# Designing a minibinder for the Prevotella UPF0246 protein PRLR5076_08400

Target sequence, possibly a single domain of the protein: MQIILADAKIMRDAVATESTVHTTTPLFLSEATAIAAEMAGKSVNEIAKLFSCSKAIAMENRQRFLSFSGSTAVPAILTYYGQAYKYLKANDFSPSNFTFAQDHVLTMSFLYGLLRPLDLIHLYRMPANVRLNITDGKPLQTWWRDRLTDVLIKRVCDDDGILLDLATTEFERMCDWKKVEAQVTVIKPLFLVDKGLEFKTVAMYAKGCRGAMTRFVVKNRIVNPQDLTAFTVDGFRYRPDLGDDSHPHYVKEENA

Starting binder, 63 residues: KWPIDSVEATRWVRRNGRVTRTRIRVEDPYDLDDSDDDDDPDGDDSTTVEYTIRYRPVGQPRR

This is the structural model for those sequences.
Amino acid sequence: MQIILADAKIMRDAVATESTVHTTTPLFLSEATAIAAEMAGKSVNEIAKLFSCSKAIAMENRQRFLSFSGSTAVPAILTYYGQAYKYLKANDFSPSNFTFAQDHVLTMSFLYGLLRPLDLIHLYRMPANVRLNITDGKPLQTWWRDRLTDVLIKRVCDDDGILLDLATTEFERMCDWKKVEAQVTVIKPLFLVDKGLEFKTVAMYAKGCRGAMTRFVVKNRIVNPQDLTAFTVDGFRYRPDLGDDSHPHYVKEENA
Amino acid sequence: KWPIDSVEATRWVRRNGRVTRTRIRVEDPYDLDDSDDDDDPDGDDSTTVEYTIRYRPVGQPRR
């Protein structure tokens, strides 16, 4: 069973881990380096426009691109520090946890394409809709689609043909998702809060649940998706009466 | 298992200190896009989508 995660905007460059790990090189490092080099040639104002961000964020990320090849690289799973990665908490992984994660977990990135947990990365920010000369004016989301679709399908089919989708629709669109769904079994959990008469999504809770579920799979070496019914976090628990086999539901009661 | 009866989606856009709310059409009730910018500590601007989901008991006709 293969897992996909979204990346995160919040990142860190130094992490204490309890384990010594064997690091790897990103599959698309040459592409990522070329994209970063084009970004390094842009002004703060050009980056702010491309990213639809503040000048402060643009200045920070311009400096990251300028020092890209000279900066310290850290394993991807330890670099990301968004809500999902706070719940994933890979800093306490054993060597066997890292080995299992390296074989079963992928992070999607508009800069790196597709990352293994122990792939060494540099700090960045990269939105889906950025258009570059190196991408022939295509948005990165579309430019990656032609490069990632068959790579992801092959990785899933080389395992057991099951993809646990813990990413978002934005990152799914980095692949031809109709082709993915036609060739692999996709399981996309829903994480909902029970409001009594209706259920609602809460983005921060869903992000935490995706990270926690990834941790649950890695720590327990889950290979059978039926074992995901035992997953719980922060009062979220499996509801066998809701959804379908491709969309298992995990529900938190508002007062739990 | 109970099927989904309805899904409503509301987009919240915070821009220049103003919050706007827009109802959006859901084409696939299981394709819930919960991407947002709440992990961005330096951004005043954000987009968040909230989905509201109701289920129908098996064998109950739609009203």

The site on the target combines a basic patch (Lys9, Arg125, Lys207, Arg210), a hydrophobic patch (Leu190, Leu192, Phe199) and exposed backbone at Phe199 and Thr201. The binder meets it mainly with an aspartate-rich loop and its third strand. All structures and binding effects here are computed and would need testing at the bench.

Each mutant is compared with the baseline, the best design so far.

## 1. D39F and V49R

Binder Asp39, in the loop, only grazes target Ile10, Gly82 and Gln83, and Val49, in the third strand, brushes target Thr201. What do larger side chains do here?

Result: Computed binding goes down. The mutant cannot be placed reliably, so its contacts are unknown. Losing an acid near the basic patch may contribute.

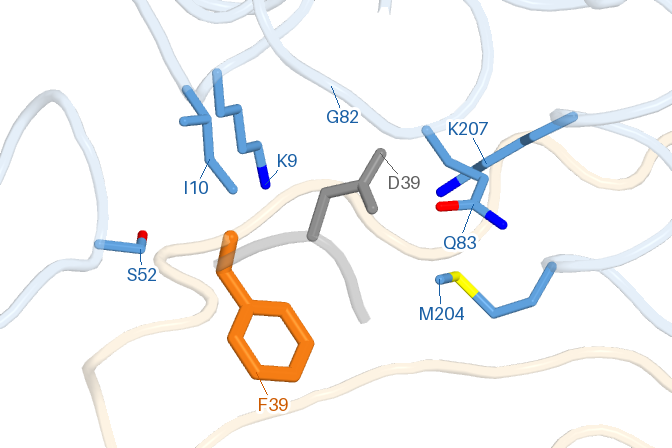
D39F laid onto the baseline pose, with the old side chain gray, the new one orange and target residues, including Ile10, Gln83 and Lys207, blue. Dashes in these pictures mark polar contacts in a single prediction; the discussion ignores those that don't recur across predictions.

## 2. D45Y and E50P

In the binder's third strand, Asp45 has no lasting target contact, while Glu50 forms a salt bridge with target Lys200. How do tyrosine and proline fare?

Result: The pair is predicted to be tolerated, and the baseline stays. Tyr45 finds no steady partner, and Pro50 rests against target Lys200, suggesting that this salt bridge is dispensable.

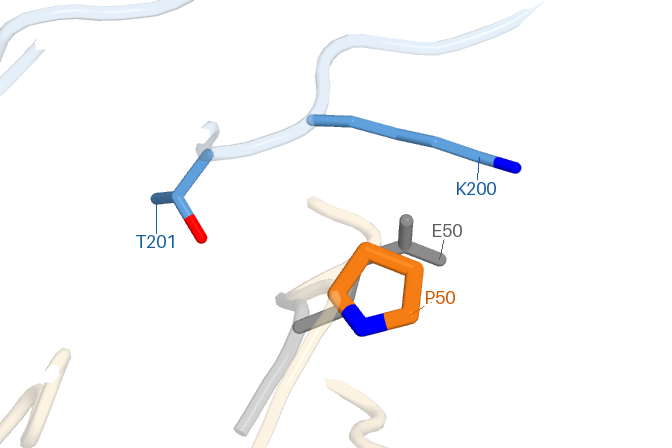
E50P beside target Lys200 and Thr201.

## 3. K1H and D36R

Binder Lys1 lies along target Pro240 to Gly243 and pairs with Asp245, while loop residue Asp36 pairs with target Lys207. What follows when both charges change?

Result: Computed binding holds about level. His1 hydrogen-bonds to the target backbone at Pro240 and Gly243, and Arg36 bridges to target Asp7. New partners may offset the old ones.

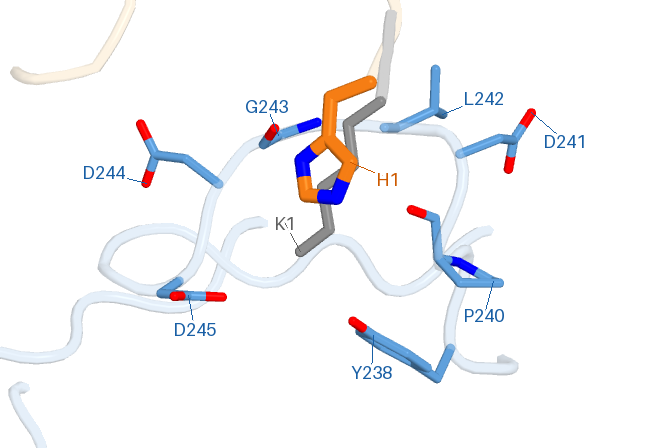
K1H near target Pro240, Gly243 and Asp245.

## 4. E50K and Y51T

Binder Glu50 pairs with target Lys200, and its strand neighbor Tyr51 both leans on and hydrogen-bonds to target Thr201. What do a reversed charge and a smaller side chain bring?

Result: Together they are predicted to be tolerated. The salt bridge disappears, but Thr51 keeps the backbone bonds to target Thr201, which probably matter more here than the side chains.

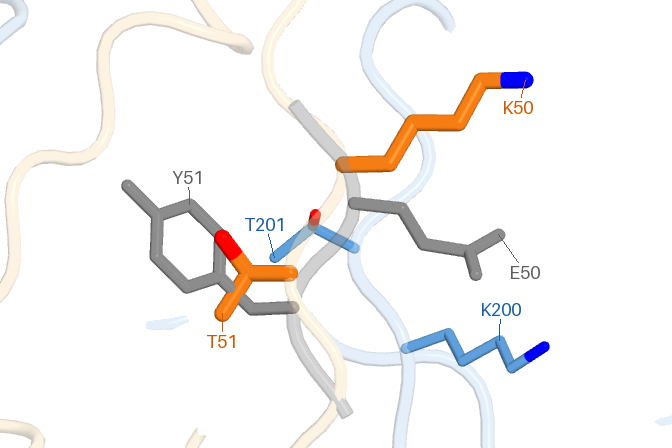
E50K and Y51T with target Lys200 and Thr201.

## 5. L32I and P41D

In the binder's loop, Leu32 touches target Leu190, and Pro41 has no regular partner. How does a leucine isomer fare alongside an extra acid?

Result: There is little change in computed binding. Ile32 still touches target Leu190, while Asp41 only skims target Ile57 and Arg125. Salt bridges elsewhere in the loop are lost, possibly cancelling any gain.

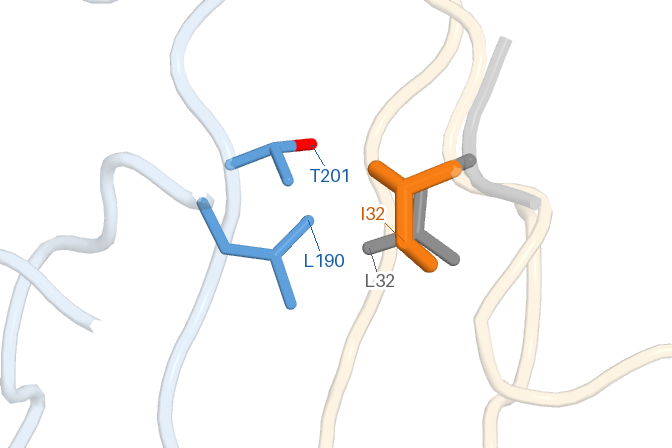
L32I near target Leu190 and Thr201.

## 6. D36T and D40P

Binder loop residues Asp36 and Asp40 pair with target Lys207 and Arg125, respectively. What happens without these acids?

Result: Their replacement is predicted to be tolerated. Thr36 meets target Ala203 and bonds to Lys207 through its own backbone, while Pro40 makes no lasting contact. Neither charge appears essential.

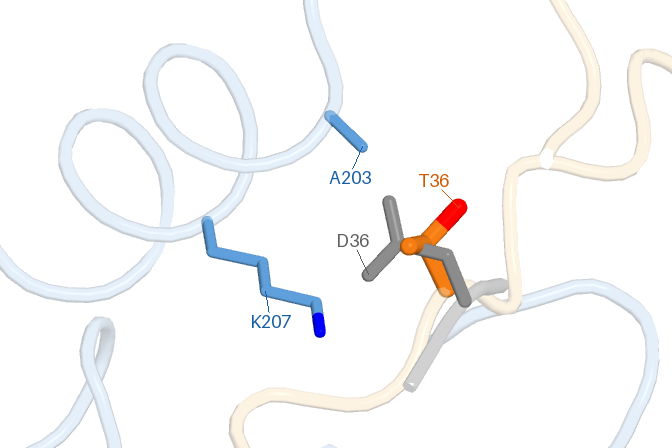
D36T beside target Ala203 and Lys207.

## 7. Y30R and L32F

Binder loop residues Tyr30 and Leu32 both lie against target Leu190, and Tyr30 also meets target His247. How do arginine and phenylalanine compare?

Result: This combination is predicted to be damaging, and no dependable pose emerges. A charge beside the hydrophobic patch, crowding by the new ring, or both could be responsible.

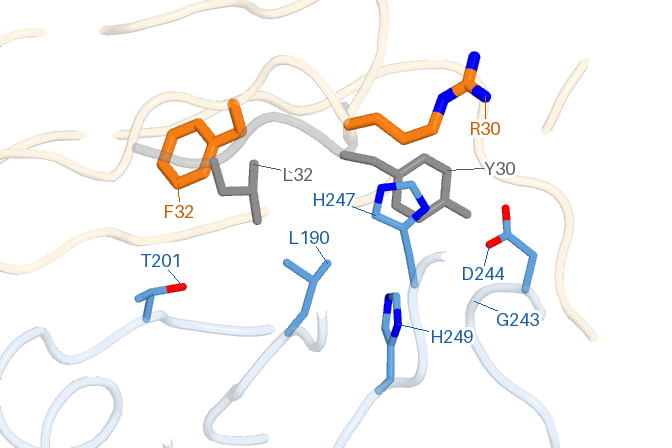
Y30R and L32F near target Leu190, His247 and His249.

## 8. D45Y and I53Y

On the binder's third strand, Asp45 lacks a steady partner, while Ile53 touches target Leu192 and pairs with the backbone of Phe199. What does tyrosine do at both positions?

Result: Computed binding goes up sharply, and this mutant becomes the baseline. Tyr53 keeps the backbone bond and spreads across target Leu190, Leu192 and Phe199, while Tyr45 meets target Ser52, Cys53 and Ser54. Fuller coverage of the hydrophobic patch is a likely reason, since D45Y brings no gain in mutant 2, though neither change is tested alone.

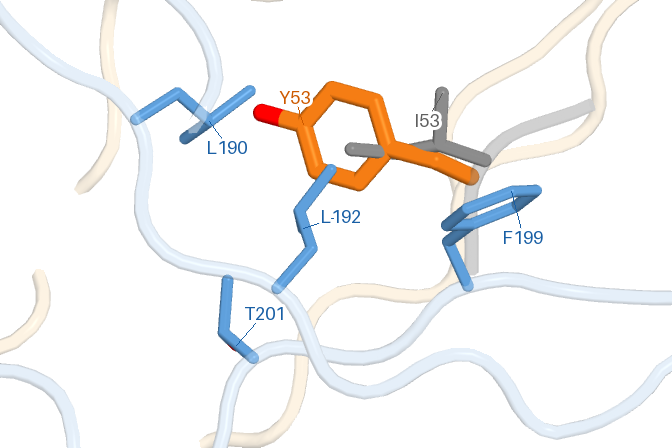
I53Y with target Leu190, Leu192 and Phe199.

## 9. R15K and D34A

Arg15, in the binder's first strand, hydrogen-bonds to target Ser52. Loop residue Asp34 touches target Thr168 and pairs with Arg210. What comes of shortening both?

Result: Computed binding goes down steeply, leaving no trustworthy pose. Loss of the bridge to target Arg210 is a plausible cause, but R15K may share the blame.

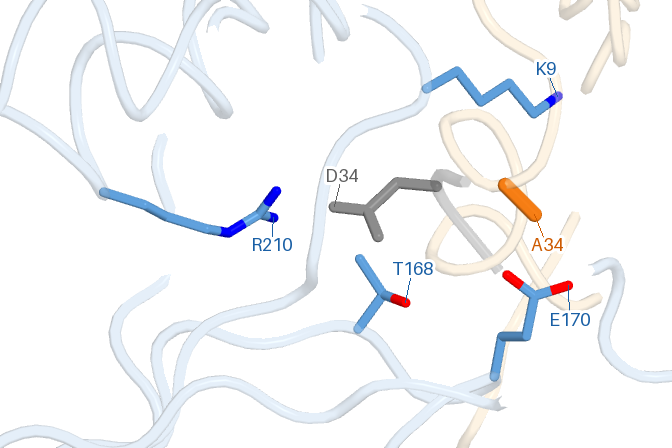
D34A laid onto the baseline pose near target Thr168, Glu170 and Arg210.

## 10. P3V and L32I

Pro3, in the binder's first strand, makes no steady contact, and Leu32 now bonds through its backbone to target Thr169. How do two beta-branched residues fare?

Result: The pair is predicted to be advantageous and is carried forward. Ile32 adds a backbone-to-backbone bond with target Thr169 and touches Leu190, while Val3 stays unengaged. The loop may sit better, but L32I gives no gain in mutant 5, so the accompanying changes probably matter.

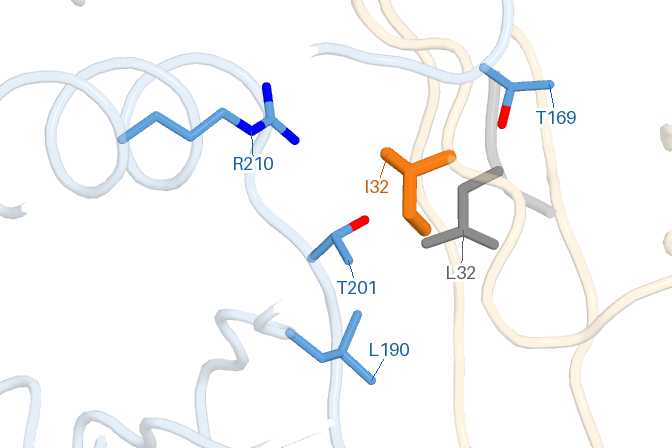
L32I among target Thr169, Leu190 and Arg210.

## 11. D36R and Y53R

Binder Asp36 sits near the like charge of target Glu170, and Tyr53 covers the target's hydrophobic patch. What does arginine do in each place?

Result: Computed binding goes down. Arg36 lies against target Lys9. Arg53 keeps the backbone bond and hydrogen-bonds to target Thr201, but of the patch it covers only Leu190. Because D36R is tolerated in mutant 3, losing the aromatic ring is the likelier cause.

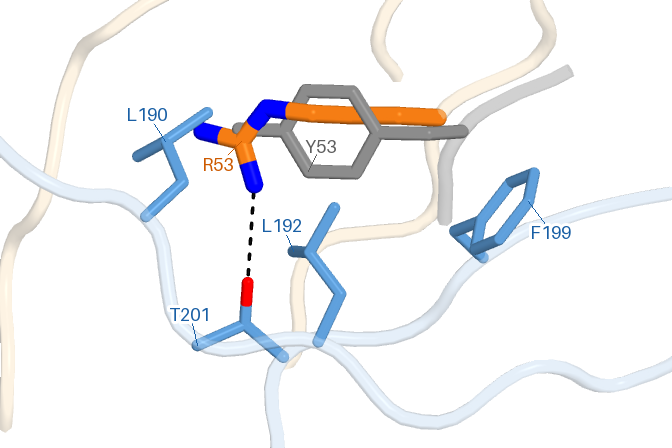
Y53R with target Leu190, Leu192, Phe199 and Thr201.

## 12. D37S and G43P

In the binder's loop, Asp37 touches target Ala203 and bonds through its backbone to Lys207, while Gly43 has no stable contact. What do serine and proline bring?

Result: Computed binding goes up, and both changes join the baseline. Ser37 keeps the backbone bond, and Pro43 lightly brushes target Ser54, Ala56 and Ile57. Binder Asp31 also gains a salt bridge with target Arg173. Proline may stiffen the loop and serine may ease repulsion among its acids, but their effects cannot be separated.

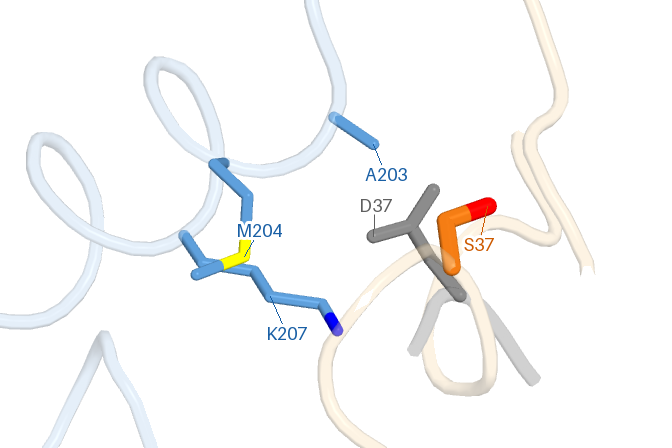
D37S beside target Ala203, Met204 and Lys207.

## 13. W2L and Y51F

Trp2, in the binder's first strand, pairs with the backbone of target Asp241 and touches Leu242. Binder Tyr51 rests on and bonds to target Thr201. What happens when both are trimmed?

Result: The mutant is predicted to be damaging. Both new residues keep the old contacts, so these do not explain the drop, although binder Tyr30 and Asp31 lose hydrogen bonds. Threonine is tolerated at position 51 in mutant 4, which points tentatively to W2L.

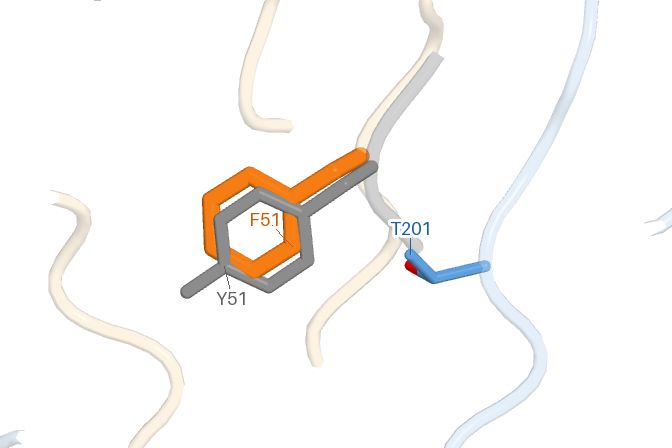
Y51F beside target Thr201.

## 14. D34A and D39A

Binder Asp34 touches target Ala203 and pairs with Arg210. Binder Asp39 now nestles against target Gly82 and Met204, bonds to the Gln83 backbone and pairs with Lys207. How do two alanines compare?

Result: Computed binding goes down. Ala34 only grazes target Thr168 and Glu170, and Ala39 scarcely reaches target Ile10. The lost salt bridges are the probable cause, consistent with mutants 1 and 9.

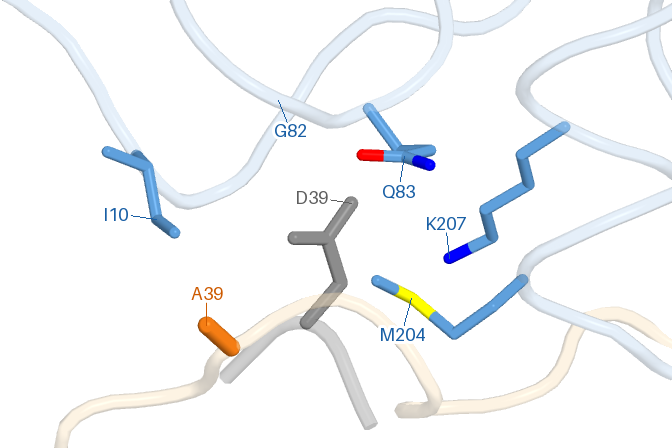
D39A near target Gly82, Gln83, Met204 and Lys207.

## 15. D39Y and D42S

Binder Asp39 engages target Lys207 and Gln83, while its loop neighbor Asp42 hydrogen-bonds to target Ser54 and touches Ile57. What do hydroxyl-bearing side chains do here?

Result: They are predicted to be damaging, so the baseline stands. Tyr39 shifts to target Lys9, Ile10 and Arg125, and Ser42 makes only faint contact with target Ser54. The new contacts apparently cannot replace those of the acids.

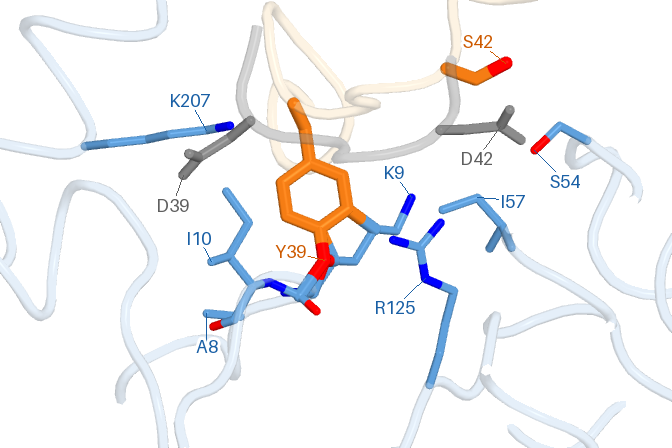
D39Y and D42S among target Lys9, Ile10, Ser54, Arg125 and Lys207.

## What the target wants

The best design is mutant 12, which carries P3V, L32I, D37S, G43P, D45Y and I53Y. Its computed binding is far above that of the start, and its interface is modelled with confidence.

Final sequence: KWVIDSVEATRWVRRNGRVTRTRIRVEDPYDIDDSDSDDDPDPDYSTTVEYTYRYRPVGQPRR

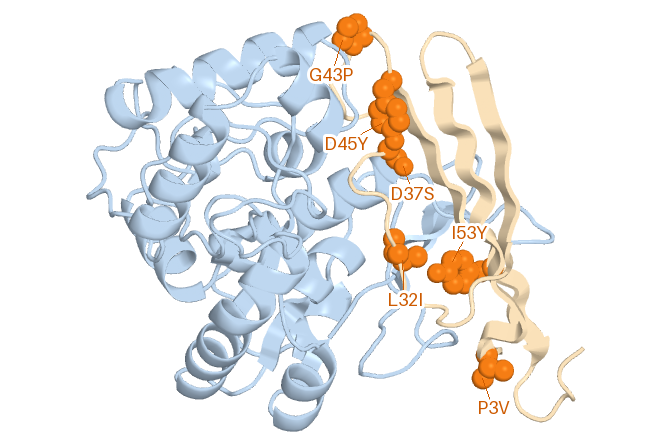
The final complex, with the target pale blue, the binder pale orange and side chains that differ from the start as orange spheres.

Because the changes come in pairs, single-residue roles are inferred. The predictions favor a binder strand that pairs with the backbone of target Phe199 and Thr201 and sets an aromatic residue at position 53 over the hydrophobic patch. Binder Tyr30, Ile32 and Tyr55 extend that cover, and Trp2 seems worth keeping.

In the binder's loop, they favor acids at particular places: Asp34 facing target Arg210, Asp39 facing target Lys207 and perhaps Asp42 facing target Ser54. Serine at 37 with proline at 43 also suits the loop, while binder positions 1, 36, 40 and 50 appear more permissive.

They argue against arginine at binder position 53, arginine at 30 combined with phenylalanine at 32, and neutral replacements for Asp34 or Asp39.